# Refining a nanobody against a bacterial NIPSNAP domain-containing protein

The target, a bacterial NIPSNAP domain-containing protein: MSAEVKTLDELAVGRTVELKIYQVKDGRWSEFLRCWRAVAALRQAAGFCIDFAVADVPGRRFIWAVSTASDFTEENVKYLSGDDRRAANVISDFIERFEIPKVIEIPIAPKNDGRP

The starting nanobody: QVQLQESGGGLVQAGGSLRLSCAVSGSLSNIIYVDWYRQAPGKQRELVASLLRDGSTKYADSVKGRFTITRDNAKNTVYLQMNSLKPEDTAVYYCHAANLFRSAYTTYGEYWGQGTQVTVSS

A model of the two together, with the target as the first chain:
Amino acid sequence: MSAEVKTLDELAVGRTVELKIYQVKDGRWSEFLRCWRAVAALRQAAGFCIDFAVADVPGRRFIWAVSTASDFTEENVKYLSGDDRRAANVISDFIERFEIPKVIEIPIAPKNDGRP
Amino acid sequence: QVQLQESGGGLVQAGGSLRLSCAVSGSLSNIIYVDWYRQAPGKQRELVASLLRDGSTKYADSVKGRFTITRDNAKNTVYLQMNSLKPEDTAVYYCHAANLFRSAYTTYGEYWGQGTQVTVSS
Repeated sequence: MSAEVKTLDELAVGRTVELKIYQVKDGRWSEFLRCWRAVAALRQAAGFCIDFAVADVPGRRFIWAVSTASDFTEENVKYLSGDDRRAANVISDFIERFEIPKVIEIPIAPKNDGRP
Repeated sequence: QVQLQESGGGLVQAGGSLRLSCAVSGSLSNIIYVDWYRQAPGKQRELVASLLRDGSTKYADSVKGRFTITRDNAKNTVYLQMNSLKPEDTAVYYCHAANLFRSAYTTYGEYWGQGTQVTVSS
């Protein structure tokens, strides 16, 4: 049971979650997903968690989130500057437009189901 | 929110020079990288030159010694000086940048310019 309501400023002190919203080019889902899987592997190898990844098929949008327990900005600069990640910029050929907002994770009380 | 605009392309004789400009609508002090790519018709887009946040530069082997990437912070502009141009340098040149944001709402953005044509005649 939640005992506390935190302000957004207080929640923002915690770990950073970066939301990625891609508008995928018409007819290019297969190429996009192949390239995205390579990008996802690079994110994980760099120590990021992929919190979710979903496809909005009618809207042709791919939406995913990454996070890290470390300083997100410092780790992200290292990751984005890397040769392998910049080589994966071929994914841009299949994206019409994108947004990369930083979002604040809103805690949700865990369900009482006993799973690890 | 950040926009990139390339300019400086054109027709030039082999052995000639051009300077491309990439005007950035945000501050260059916030860059993570600025890259120049090129793409000839029917070919894959190729990374040509890079300017990284720490000021270091990198170049494709095919342009080393001929191309130089620099920046002018006062004008928020990155330049690609292209010397000793060859017909195989003919392509549309694109700038691509990632910028760091210091806000609660976004961590970085990635941006592509629309490209500028470089044509090198033999």

The nanobody sits across the target's helical residues from T73 to D93 and a neighboring strand and loop at F98 to K102. Its CDR1, CDR2 and framework gather around target R86 and N89, while CDR3 reaches toward target E18 and I100.

Numbering is sequential along each chain rather than by an antibody scheme, and every substitution is in the binder. All structures and outcomes here are model predictions, and experiments might show otherwise.

## 1. E110W

Binder E110, in CDR3, forms a salt bridge with target R85 and rests against F98. If E110W is tested, it is expected to come out far ahead of the starting design.

The salt bridge is gone, but tryptophan contacts target Y22, S92, I95, F98 and I100. Covering this largely hydrophobic patch probably repays the lost charge pair. E110W is carried forward.

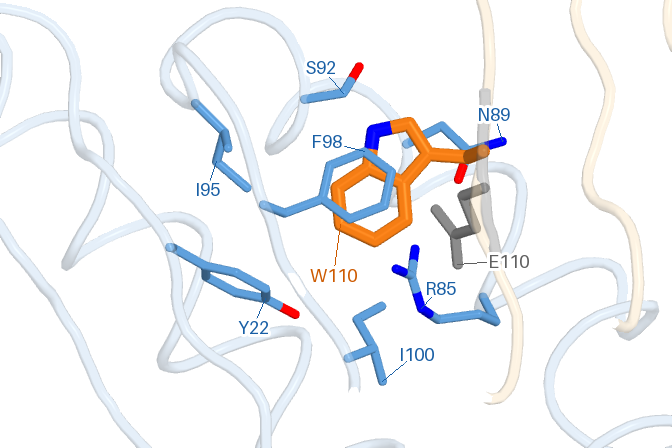
E110W beside target Y22, R85, I95, F98 and I100, with the old side chain gray, the new one orange and target residues blue. Here and below, any dashes link polar atoms that lie close in one sampled model; the text goes by what most predictions agree on, which may be fewer bonds.

## 2. D35N + Y105L + T107S

Binder D35, in CDR1, pairs with target R86. In CDR3, Y105 grazes target E99 to P101, and T107 hydrogen-bonds to E18 and the I100 backbone. The predicted effect on binding is strongly unfavorable.

Serine keeps both hydrogen bonds and leucine remains peripheral, but neutral N35 only brushes target R86. The missing salt bridge is the likeliest cause, though D35N is not tested alone.

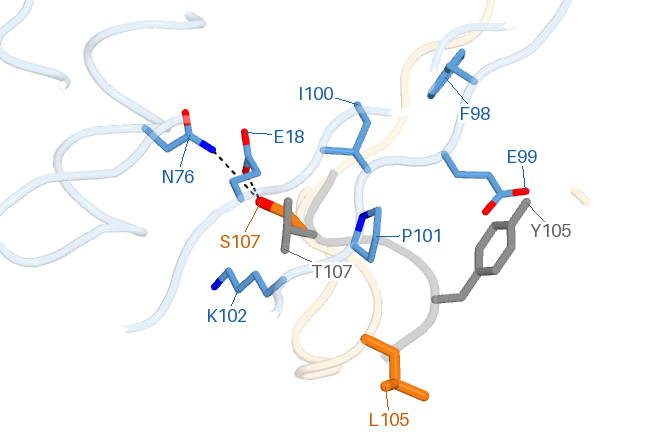
T107S and Y105L near target E18 and E99 to K102.

## 3. Y108D

Binder Y108, in CDR3, lies against target E18, L80 and I100 and hydrogen-bonds to K20. Judged against the best design so far, Y108D confers greatly diminished predicted binding.

The model cannot place this variant reliably. Aspartate probably leaves the hydrophobic surface uncovered while bringing a negative charge near target E18.

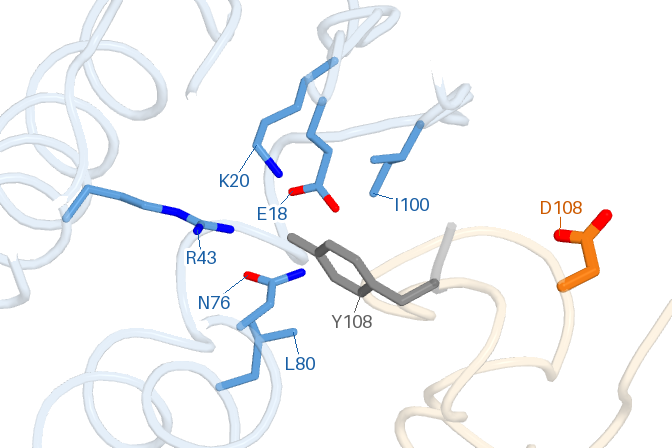
Y108D overlaid on the earlier design's pose, with target E18, K20, L80 and I100.

## 4. K58S

Binder K58, in CDR2, forms a salt bridge with target D83 but also sits near the positive R86. K58S appears to impair modelled binding.

Serine makes no lasting contact with the target. The attraction to D83 seems to be worth more than relief from repulsion by R86, so lysine stays.

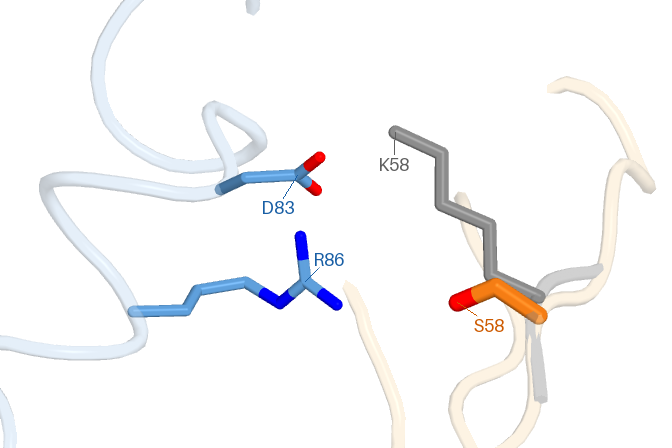
K58S beside target D83 and R86.

## 5. Y33G + R53Q + K58R + G109Y

Binder Y33, in CDR1, contacts target L80 and R86 and hydrogen-bonds to N89, while K58 pairs with D83. Binder R53 and G109 skim target V77 and F98, respectively. Predicted affinity for this candidate goes down sharply.

No dependable binding pose emerges. Removing the well-connected Y33 side chain is a plausible cause, but the four effects cannot be separated.

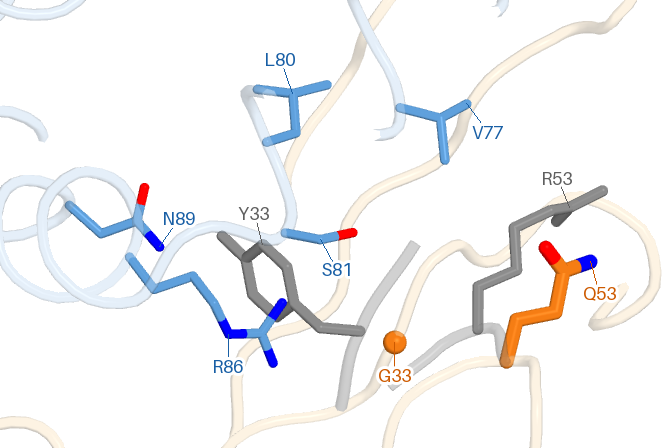
Y33G and R53Q near target V77, L80, R86 and N89.

## 6. Y33P + D35E + T106P

Binder Y33 and D35 both engage target R86, and T106, in CDR3, hydrogen-bonds to the target's I100 backbone. In this variant, predicted recognition of the target is much poorer.

Its placement is uncertain. Prolines remove hydrogen-bond donors and may distort both loops, while glutamate keeps the charge but changes its reach.

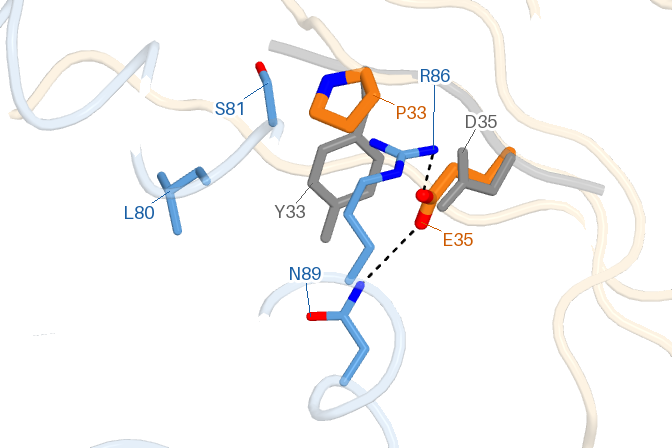
Y33P and D35E near target L80, R86 and N89.

## 7. Y33R

Here binder Y33, with its contacts to target L80, R86 and N89, changes alone. If Y33R is tested, it is expected to fall far behind the best design so far.

The model finds no convincing pose, so one substitution here is enough to unsettle the complex. Losing the aromatic ring probably matters, and a positive charge beside target R86 may add to the cost.

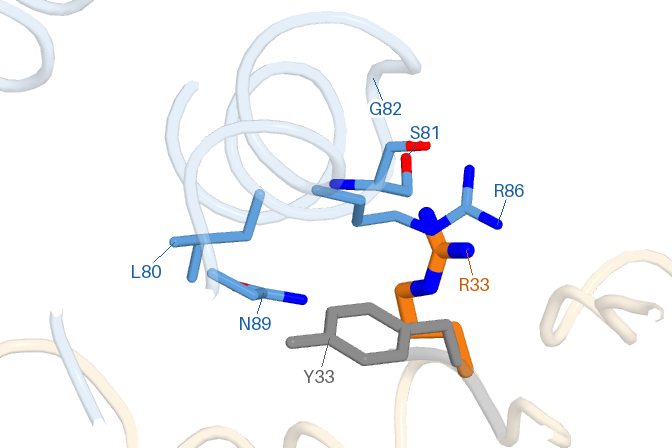
Y33R overlaid on the earlier design's pose, with target L80, R86 and N89.

## 8. I32H + Y33D + Y105V + W110M

Binder I32, in CDR1, rests on target V77, L80 and S81, next to Y33. Binder Y105 is peripheral, and W110 covers the patch around target F98. For target binding, the combination is computed to be highly unfavorable.

No reliable pose results. Making CDR1 more polar while removing the tryptophan ring probably weakens two hydrophobic contact areas at once.

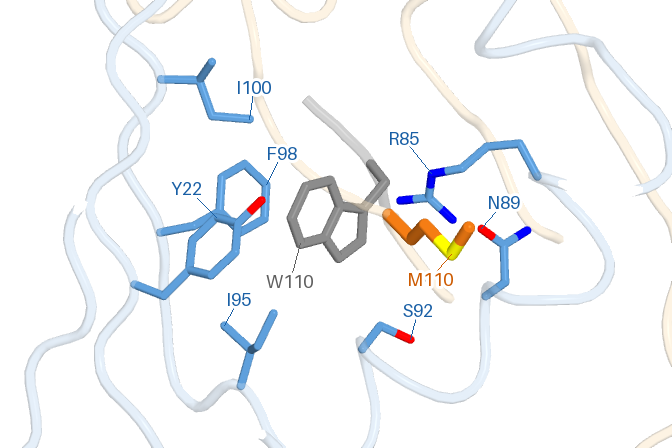
W110M overlaid on the earlier design's pose, with target Y22, I95, F98 and I100.

## 9. I32F + Y33M + Y108D

Binder I32, Y33 and Y108 all touch target L80. Judged against the best design so far, this candidate confers much weaker predicted binding.

Its position on the target is unresolved. Y108D has a similar effect alone, so little can be learned about the two CDR1 substitutions.

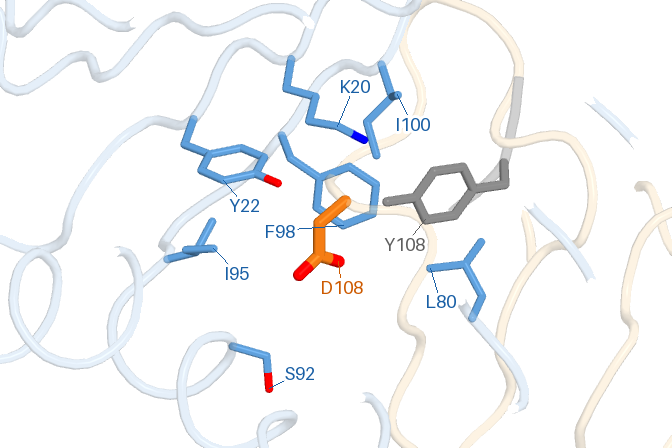
Y108D overlaid on the earlier design's pose, with target K20, Y22, L80 and I100.

## 10. I32T + S50T + L52M

Binder I32 sits against target V77, L80 and S81. In CDR2, S50 hydrogen-bonds to target R86, and L52 brushes S81 and R86. These substitutions appear to impair modelled binding severely.

Modest as they look, they leave no trustworthy pose. Threonine may offer too little hydrophobic surface at 32 or crowd target R86 at 50.

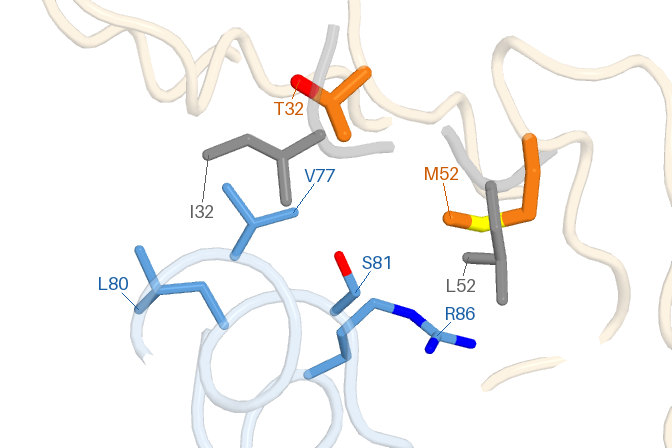
I32T and L52M near target V77, L80, S81 and R86.

## 11. L52E + L100V + W110Y

Binder L52 lies at the edge of target S81 and R86, binder L100 contacts V77, and W110 spans the F98 patch. Predicted affinity drops steeply.

The complex is not modelled with confidence. Tyrosine may cover less of the patch than tryptophan, but either accompanying substitution could be responsible.

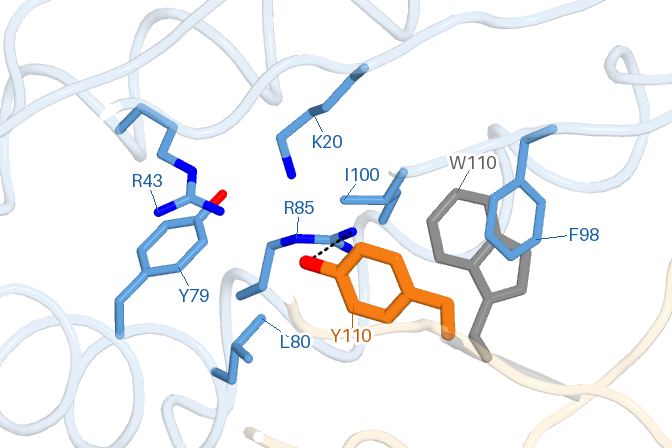
W110Y near target L80, R85, F98 and I100.

## 12. L52P + Y108H + W110P

Binder L52 makes only slight contact, whereas Y108 and W110 both lean on target I100. In this variant, computed recognition of the target is far poorer.

No clear pose emerges. Shrinking both large CDR3 rings probably sacrifices packing, and the prolines may strain the backbone.

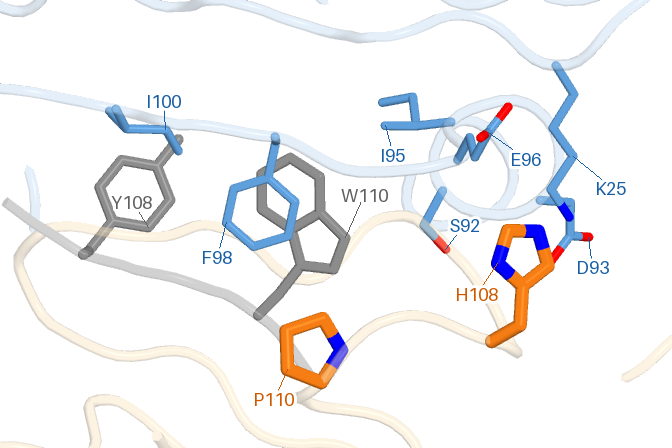
Y108H and W110P overlaid on the earlier design's pose, with target I95, F98 and I100.

## 13. A104G + T107S + Y108W

In CDR3, A104 grazes target P101, T107 bonds to E18 and the I100 backbone, and Y108 covers L80 and I100 while bonding to K20. If this candidate is tested, it is expected to come out ahead of the best design so far.

W108 retains the contacts with target L80 and I100 and hydrogen-bonds to E18 in place of K20. S107 keeps both bonds, G104 makes no lasting contact, and binder Y105 gains a hydrogen bond to target E99. A larger ring and a more flexible loop may both help. All three substitutions are carried forward.

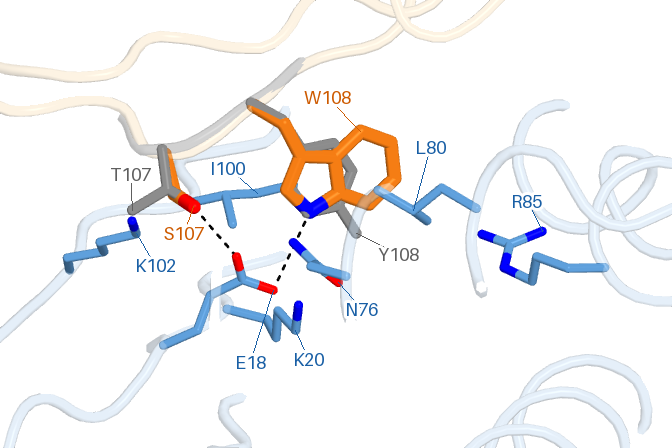
Y108W and T107S near target E18, K20, L80 and I100.

## 14. L52F + A98L + F101Y + W108Y

Binder L52 skims target S81 and R86, binder A98 and F101 have no stable target contacts, and W108 engages E18, L80 and I100. The predicted effect on binding is strongly unfavorable.

F52 now contacts target S81 and R86, Y101 brushes K102, and Y108 bonds to E18 and K20. Binder L98 reaches target L80, while I32 and Y33 both lose contact with it. The added bulk may displace CDR1, so new contacts need not mean a better fit.

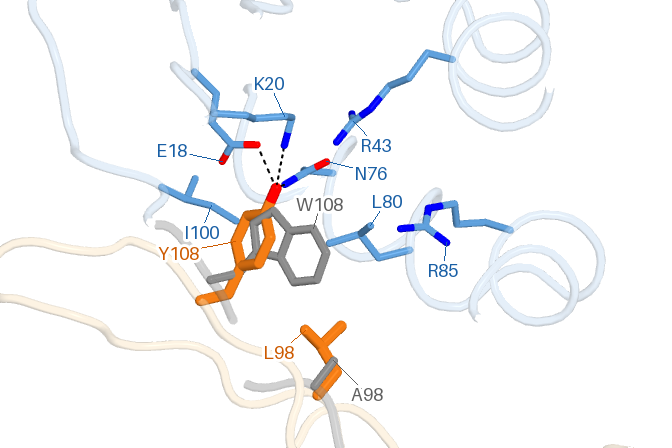
W108Y and A98L near target E18, K20, L80 and I100.

## 15. Y33Q + R102L + Y105V + W108E

Binder Y33 and W108 both contact target L80, Y105 bonds to E99, and binder R102 just reaches T73. Judged against the best design so far, this candidate confers greatly reduced predicted binding.

The model cannot settle on a pose. Three aromatic rings disappear and an acid is introduced near target E18, echoing the likely problems of Y33R and Y108D.

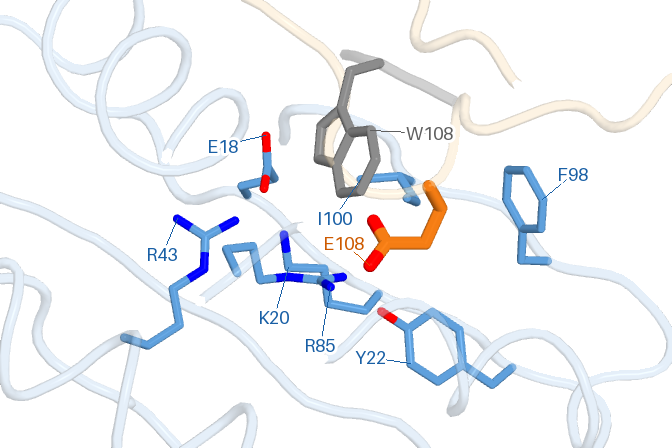
W108E overlaid on the earlier design's pose, with target E18, K20 and I100.

## 16. L52I + R53F + N99I + R102P

Binder L52 brushes target S81 and R86, R53 grazes V77, and R102 grazes T73. Binder N99 has no stable target contact. Together, these substitutions appear to improve modelled binding.

F53 settles against target V77 and S81, while I52, I99 and P102 touch the target little or not at all. The backbones of binder F101 and S103 gain hydrogen bonds to target K102, although S107 loses its bond to E18 and L100 leaves V77. The new ring and a proline-stiffened CDR3 are plausible contributors, neither tested alone. All four substitutions are kept.

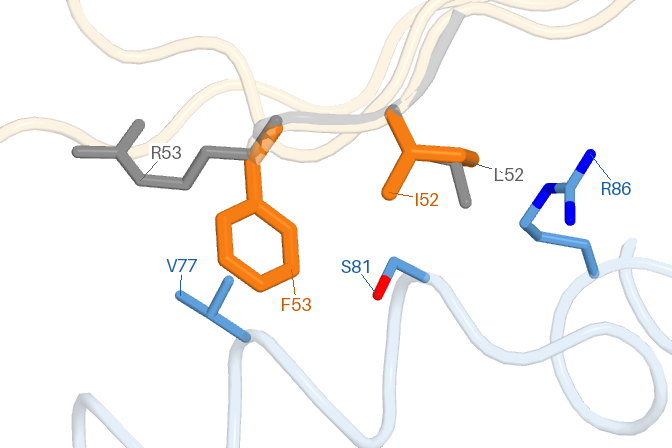
R53F and L52I near target V77, S81 and R86.

## What this target wants from a binder

The best design overall carries L52I + R53F + N99I + R102P + A104G + T107S + Y108W + E110W. Its interface is modelled confidently, and its predicted binding is far better than that of the start.

Its sequence: QVQLQESGGGLVQAGGSLRLSCAVSGSLSNIIYVDWYRQAPGKQRELVASLIFDGSTKYADSVKGRFTITRDNAKNTVYLQMNSLKPEDTAVYYCHAAILFPSGYTSWGWYWGQGTQVTVSS

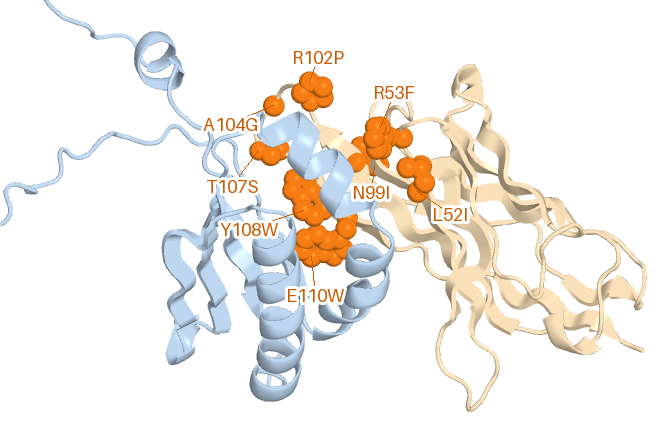
The final complex, with the target pale blue, the binder pale orange and side chains that differ from the start as orange spheres.

The predictions favor aromatic side chains on the target's hydrophobic surfaces. The clearest cases are binder W110 on target Y22, I95 and F98, binder Y33 beside L80 and R86, and tryptophan or tyrosine at 108 over L80 and I100. Binder I32 and F53 add hydrophobic cover on target V77, though neither is tested alone.

They also favor keeping K58 opposite target D83. The other polar contacts persist in the final model: binder D35 and S50 with target R86, Y37 and H96 with N89, R45 with D93, and the CDR3 backbone with I100 and K102.

The predictions argue against arginine at binder position 33, aspartate at 108 and serine at 58. More tentatively, they discourage neutralizing D35, shrinking W110 or adding bulk that displaces CDR1 from target L80.